User: The target is a DUF374 domain-containing protein.

Target sequence: MKLPPSLICPPLLALYRVWCRTLNFEEEGRAAVDVLWQERKPMVFALWHDELFPLMHVRRELEIVTVVSQSRDGEYLARVLQGLGLHTARGSSSRGGVKALLQAARMMQKQNLCGCVTVDGPRGPRHRVKEGAIFLAHRAKAPIVPIRLFMSRTKVFAKAWDKFQLPLPGSDVRVVFGAPYHTAENALESPRLEDERQRLEAKLEALA

Starting binder: DDDDDDDDELIEKFSERLKFDDDDIKKMKKAALEDLADDLSSNKTPFEKLIFSVFTLMKLLFIQILPV

A model of the two together, with the target as the first chain:
């Protein structure tokens, strides 16, 4: 039983905006991101799935495309994100996921957008990087920027695969941008692909 | 719309590596609702119940960002 998006999405958008206005943000490492954006150089932002909630609020002037499910519930999220000024690439199956990343890469290059990818998934352990950010960055010829978000007080969904975090209203959120870096020219070929996966994983783990 | 033939090789190579299907989403939704049931157990005020329900609604929404 699904309500129409026109009824549901405006209250959700408003809720997200008000919620994030209660949060106290501090950013580290943003300067390198801003330099690249001023130079019109798209980036791929890579982050853990459990830390993603406050990210859409700190986007500011960045133009970002992210990958969203093609499902009916994904349509709700896509419309909320578009209301926040983001772009979406849609996918739902194993082939749909890769196709959505190819669409995102094309959008990044043709429309000068950054990509944003959550890099761990339910089939591997939490905080184990999948290859999607490496695929996207390589295809779009763009550097990867690892991001961590540290929230001082959270509701944690302990039964979820990712231990997803929602910051309590009024809490502190520290957003840490890692140094932008490029993947190797042969990043999508074995064994380099595994090296690049481990490289990104180590960079995400090292941000504190 | 463009370059579908050029992309088929990449799709074939990466489909399994980046697989994410409806069963994964279903499990994530179930887990979020189980967390909600735990939160609503025992001595919660109506306001606390509302807050946890809102938290769960937002979680259910953000499940739709595909982890790749």
């Amino acid at each position: 039983m699904k309500l129409p998006p026109s009824l549901i999405c405006p209250p959700l958008l408003a809720l997200y905006r008000v919620w994030c206005r209660t949060l106290n943000f501090e950013e580290e490492g943003r300067a390198a991101v801003d330099v690249l954006w001023q130079e019109r150089k798209p980036m791929v932002f890579a982050l853990w799935h459990d830390e993603l909630f406050p990210l859409m609020h700190v986007r500011r002037e960045l133009e970002i495309v992210t990958v969203v499910s093609q499902s009916r519930d994904g349509e709700y999220l896509a419309r909320v994100l578009q209301g926040l000024g983001l772009h979406t690439a849609r996918g739902s199956s194993s082939r749909g996921g890769v196709k959505a990343l190819l669409q995102a890469a094309r959008m990044m290059q043709k429309q000068n957008l950054c990509g944003c990818v959550t890099v761990d998934g339910p089939r591997g352990p939490r905080h184990r990087v999948k290859e999607g950010a490496i695929f996207l960055a390589h295809r779009a010829k763009a550097p990867i920027v690892p991001i961590r978000l540290f929230m001082s007080r959270t509701k944690v969904f302990a039964k979820a695969w990712d231990k997803f975090q929602l910051p309590l209203p009024g809490s502190d959120v520290r957003v840490v941008f890692g140094a932008p870096y490029h993947t190797a020219e042969n990043a999508l070929e074995s064994p380099r692909l595994e090296d690049e996966r481990q490289r990104l994983e180590a960079k995400l783990e090292a941000l504190a | 719309d463009d370059d579908d033939d050029d992309d088929d090789e990449l799709i074939e190579k990466f489909s399994e590596r980046l697989k994410f299907d409806d069963d994964d989403i279903k499990k994530m939704k179930k887990a979020a609702l189980e967390d909600l049931a735990d939160d609503l157990s025992s001595n919660k005020t109506p306001f606390e119940k509302l807050i946890f329900s809102v938290f769960t609604l937002m979680k259910l929404l953000f499940i739709q960002i595909l982890p790749v």

All structures and outcomes here are computed predictions rather than measurements, and real binding may differ.

What does I to F at position 63 of the binder do?

Reply: It is predicted to destabilize the complex, so the starting design remains the incumbent. I63, in the third helix, only grazes the target's H49, whereas phenylalanine packs against it. The binder's neighbouring F62 and Q64 lose some packing, suggesting that the ring disturbs their fit.

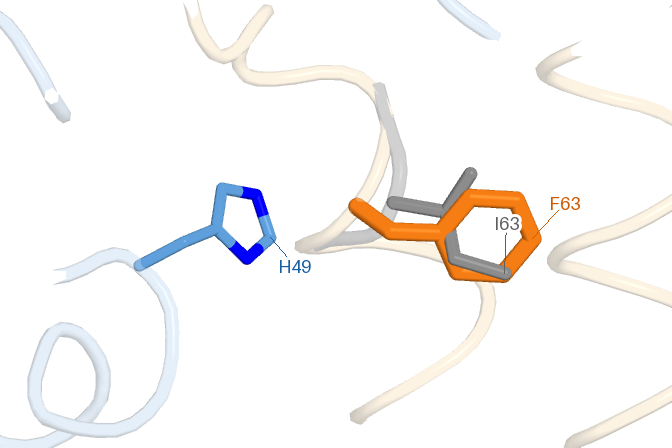
I to F at position 63 beside target H49, with the old side chain gray, the new one orange and target residues blue. Each close-up shows one of several predicted models, with close polar atoms joined by dashes; the text follows the consensus of the predictions, so the two can differ.

User: What about D to E at position 24, in the second helix?

Reply: Predicted stability is about the same, and the incumbent stays. D24 forms a salt bridge with target R123 and rests against both it and P122. The longer glutamate keeps the bridge and the P122 contact, so either acid seems to serve.

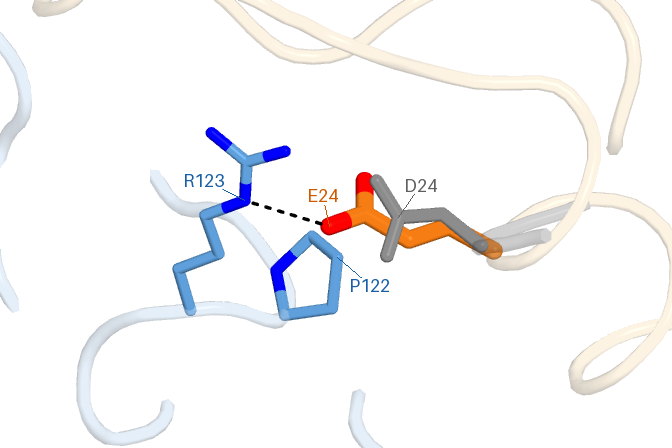
D to E at position 24, with target P122 and R123.

User: And A to Y at position 31?

Reply: The mutation is predicted to be roughly neutral and is not kept. Alanine in this second-helix position lies against target K159, and tyrosine also reaches A160. There appears to be room for a ring beside this target loop, but little benefit.

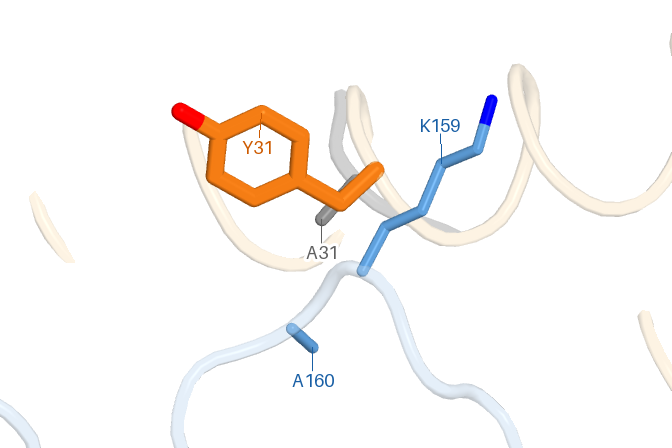
A to Y at position 31, with target K159 and A160.

User: How does a design with D to T at position 21 and V to L at position 68 fare?

Reply: It is predicted to stabilize the complex and becomes the incumbent. At the binder's C-terminus, leucine retains valine's packing with target L101 and its backbone hydrogen bonds to T118 and G132, while extending to V67 and G97. In the loop after the binder's first helix, T21 gives up aspartate's salt bridge to target R123. Fuller hydrophobic packing at the terminus is a plausible explanation, but neither mutation is tested alone.

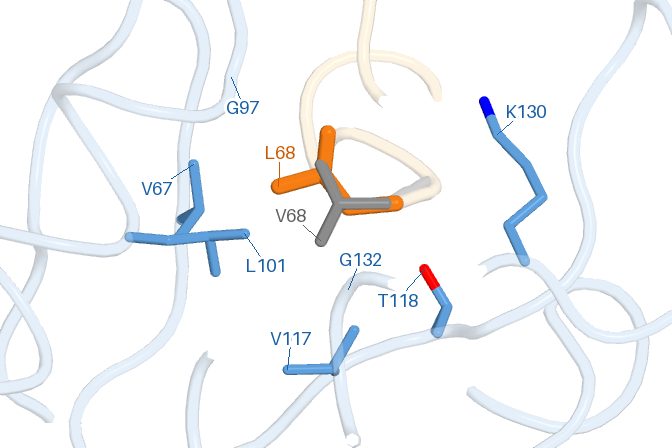
V to L at position 68, with target residues including V67, G97 and L101.

User: What happens with S to M at position 15 and K to H at position 29?

Reply: Together they are predicted to destabilize the complex greatly, and both are dropped. S15, in the first helix, hardly reaches target V98, while methionine contacts V98, L101 and F135. In the second helix, the mostly uncharged histidine loses lysine's salt bridge to target D73. The binder's D7 also loses its hold on target L102 and R139. The missing charge, a first helix shifted by methionine, or both could be responsible.

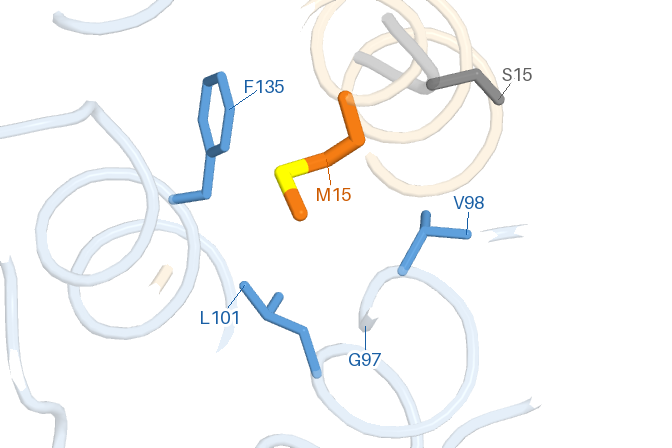
S to M at position 15, with target G97, V98, L101 and F135.

User: What about F to L at position 14 with D to E at position 22?

Reply: Little change in stability is predicted, so the incumbent stands. F14, in the first helix, sits against target F135, L188 and L193. Leucine keeps F135 and trades the others for E131, while the binder's L10 picks up target L188, perhaps compensating. Position 22 has no consistent target contact with either acid.

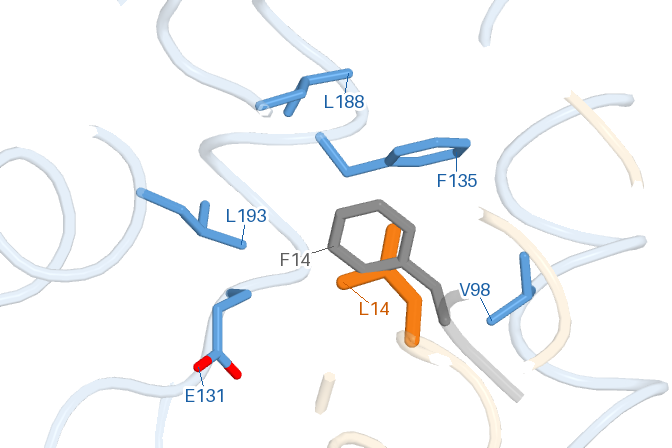
F to L at position 14, with target residues including E131, F135, L188 and L193.

User: And P to Q at position 67 with L to N at position 68?

Reply: This design is predicted to destabilize the complex severely and is discarded. In the incumbent, P67 nestles against target H49, G121, P122 and W161, and the binder's L68 against target V67, G97 and L101. The new residues cannot be placed reliably, so their contacts offer no explanation. Putting a polar amide in leucine's hydrophobic site may be costly, as may replacing compact proline with a long, flexible residue.

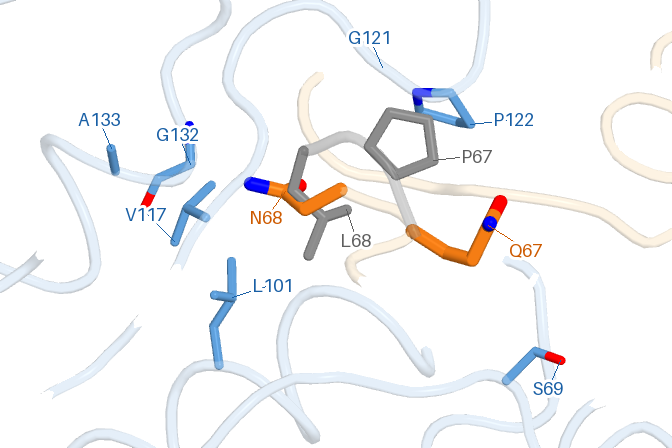
P to Q at position 67 and L to N at position 68, with target residues including L101, G121 and P122.

User: What do Q to H at position 64 and P to S at position 67 do?

Reply: They are predicted to stabilize the complex, and both enter the incumbent. H64, ending the third helix, preserves glutamine's hydrogen bonding to target S69 and packing with D73, G74 and L77. The binder's S67 gives up proline's contacts with target P122 and W161 but hydrogen-bonds to T118 and the backbone of D120 and G121. Serine offers hydrogen-bond donors that proline lacks, which may suit this target loop, though its contribution cannot be separated from histidine's.

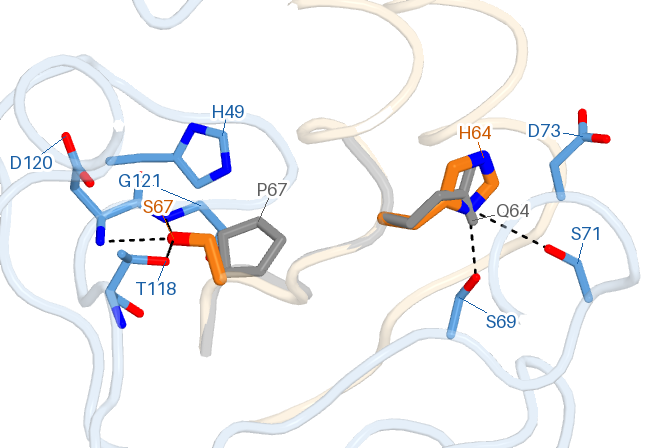
Q to H at position 64 and P to S at position 67, with target residues including S69, T118, D120 and G121.

User: How about F to V at position 20 and D to S at position 35?

Reply: The pair is predicted to destabilize the complex and is not retained. The loop residue F20 leans on target P122, whereas valine merely brushes K130. D35, in the second helix, contacts target F157 and K159 and hydrogen-bonds to the backbone of A158 and K159, interactions that serine largely loses. Both replacements seem too short for their sites.

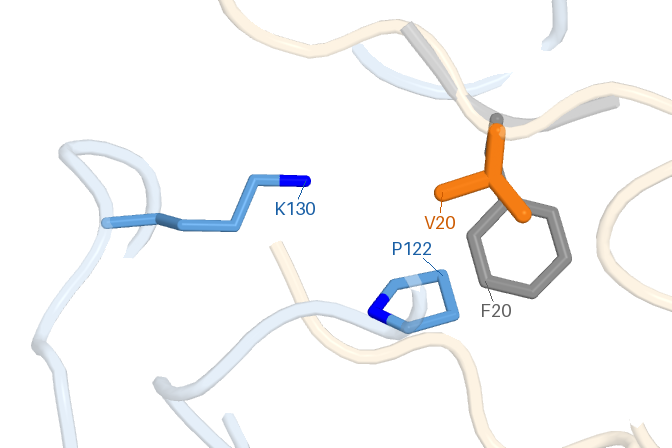
F to V at position 20, with target P122 and K130.

User: What does I to F at position 63 do in the current incumbent?

Reply: Here it is predicted to destabilize the complex greatly, and it is rejected. Isoleucine has no persistent target contact, and phenylalanine only skims target H49. Meanwhile, the binder's K59 loses its salt bridge to target D162. As before, the ring appears to disrupt nearby interactions while adding little.

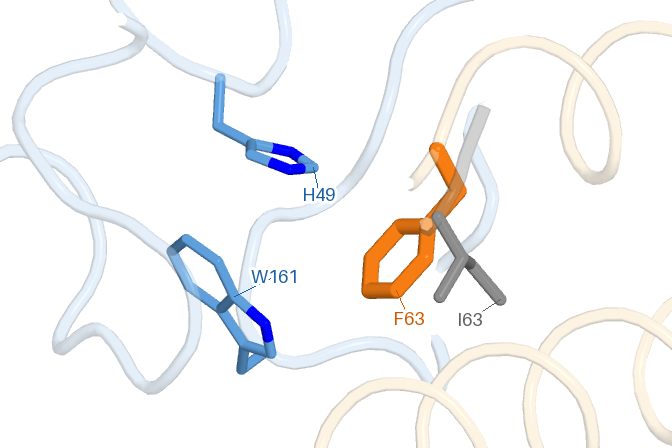
I to F at position 63, with target H49 and W161.

User: What about L to N at position 18 and K to D at position 19?

Reply: A large destabilization is predicted, so neither is kept. L18, closing the first helix, packs against target V98, E131 and F135 and shares a backbone hydrogen bond with G97. Asparagine makes only glancing contacts. Position 19 keeps its backbone hydrogen bond to target R123 despite the charge reversal. Lost hydrophobic packing is therefore the likelier cause, although the paired mutations leave that unproven.

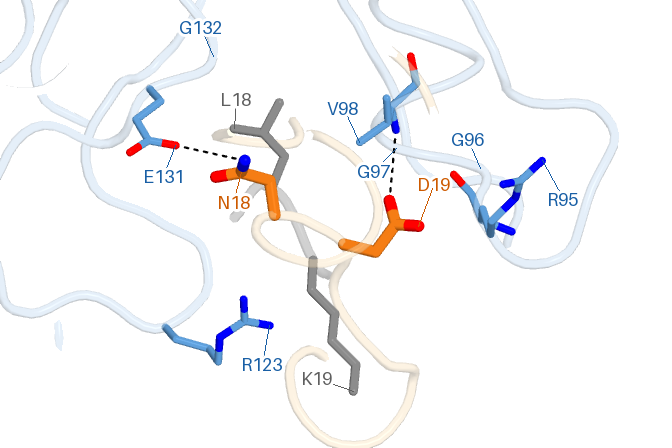
L to N at position 18 and K to D at position 19, with target residues including G97, V98, R123 and E131.

User: And S to P at position 67 with L to F at position 68?

Reply: The complex is predicted to be about equally stable, and the incumbent holds. Proline loses serine's hydrogen bonds but adds packing with target P122. Phenylalanine keeps leucine's contacts with target G97 and L101 and adds V67, while losing the backbone bond to G132. Either the added packing offsets the lost bonds, or serine matters less than its bonds suggest.

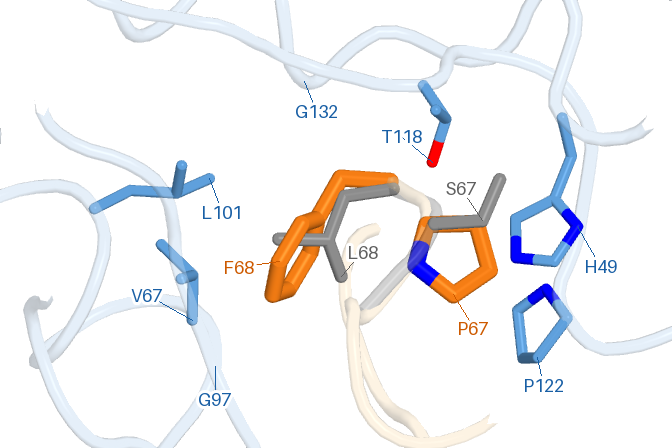
S to P at position 67 and L to F at position 68, with target residues including V67, L101, T118 and P122.

User: What comes of D to F at position 3?

Reply: This mutation is predicted to stabilize the complex and joins the incumbent. In the binder's acidic N-terminal loop, D3 scarcely meets target R139. Phenylalanine instead settles against target K99 and L102. As the only mutation, it accounts for the gain, probably by covering leucine and the hydrocarbon part of lysine on that target helix.

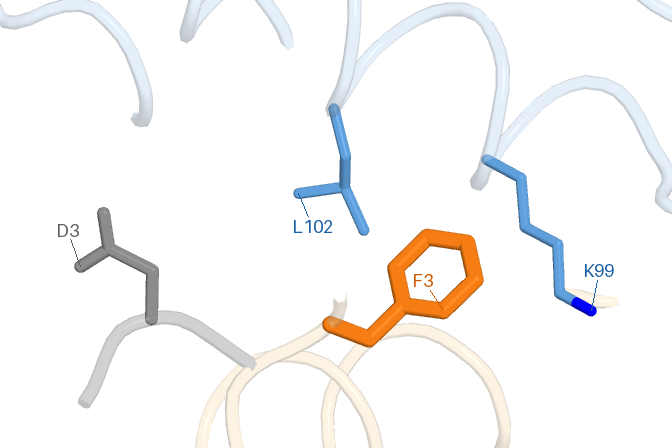
D to F at position 3, with target K99 and L102 and the old binder overlaid on the new pose.

User: What about D to E at position 7?

Reply: Predicted stability is essentially unchanged, so aspartate stays. Both acids in this first-helix position touch target L102 and pair with R139, and glutamate adds a salt bridge to R106. The extra bridge may count for little because water competes for the charges.

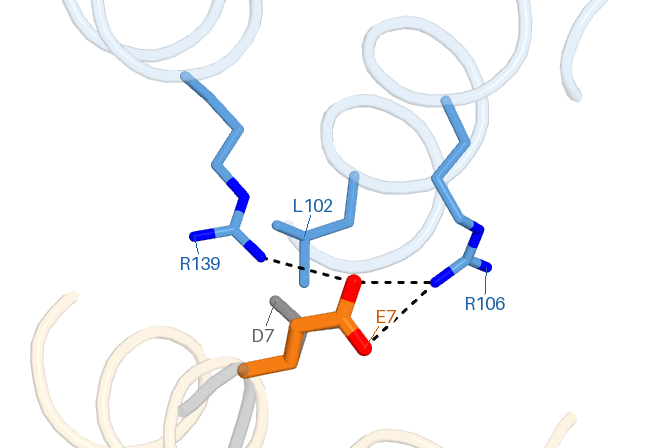
D to E at position 7, with target L102, R106 and R139.

User: And K to R at position 29?

Reply: It is predicted neither to stabilize nor to destabilize the complex appreciably, and lysine remains. Arginine makes the same salt bridge to target D73, suggesting that either positive side chain suffices.

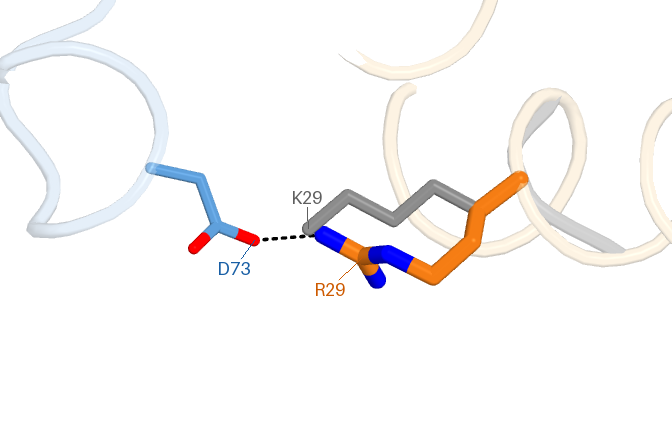
K to R at position 29, with target D73.

User: How do F to I at position 55 and F to W at position 62 fare?

Reply: They are predicted to destabilize the complex and are not adopted. Both sit on the third helix, facing a largely hydrophobic surface. I55 keeps phenylalanine's contacts with target W19 and L166 but exchanges K155 and L168 for F157. W62 retains target Y16, L52 and F53 but swaps F164 for L77. A poorer match in shape is plausible, though the contacts do not single out either mutation.

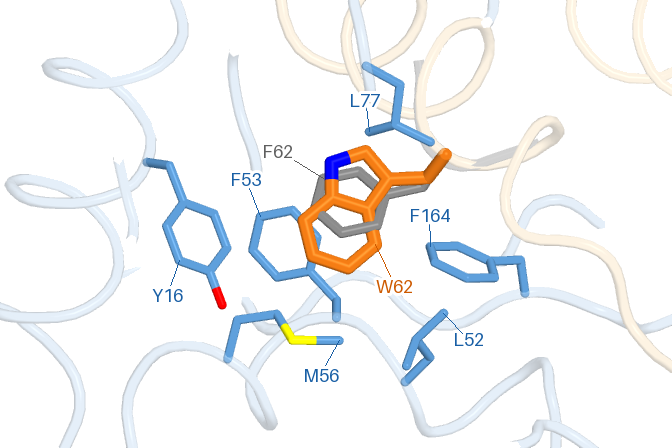
F to W at position 62, with target residues including Y16, L52, F53, L77 and F164.

User: Which design is best overall, and what does this target want from a binder?

Reply: The best carries D to F at position 3, D to T at position 21, Q to H at position 64, P to S at position 67 and V to L at position 68. Together these are predicted to stabilize the complex greatly relative to the start, with moderate confidence in the modelled interface.

Final binder: DDFDDDDDELIEKFSERLKFTDDDIKKMKKAALEDLADDLSSNKTPFEKLIFSVFTLMKLLFIHILSL

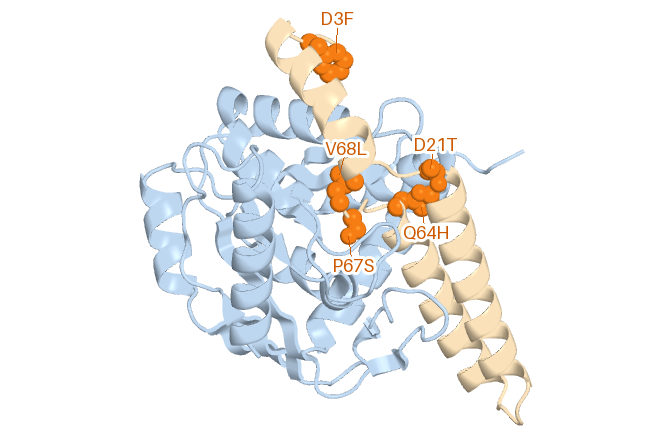
The final complex, with the target pale blue, the binder pale orange and side chains differing from the start as orange spheres.

The predictions favor hydrophobic binder residues at 3, 14 and 18, facing the target helices that carry V98, L102 and F135, with either phenylalanine or leucine at 14. They also favor keeping the binder's F55 and F62 against the target's aromatic patch of Y16, W19 and F53. At the binder's C-terminus, they prefer backbone hydrogen bonding to the target, with histidine at 64, compact serine or proline at 67, and leucine or phenylalanine at 68, although these are only assessed in combinations.

Between these regions, the favored designs keep phenylalanine at 20 near target P122, an acid at 24 for target R123, a positive residue at 29 for target D73, and aspartate at 35 for the target backbone around K159. The predictions argue against phenylalanine at 63 and, from paired mutations, against asparagine at 18 or 68, shorter side chains at 20 and 35, and methionine at 15 combined with histidine at 29.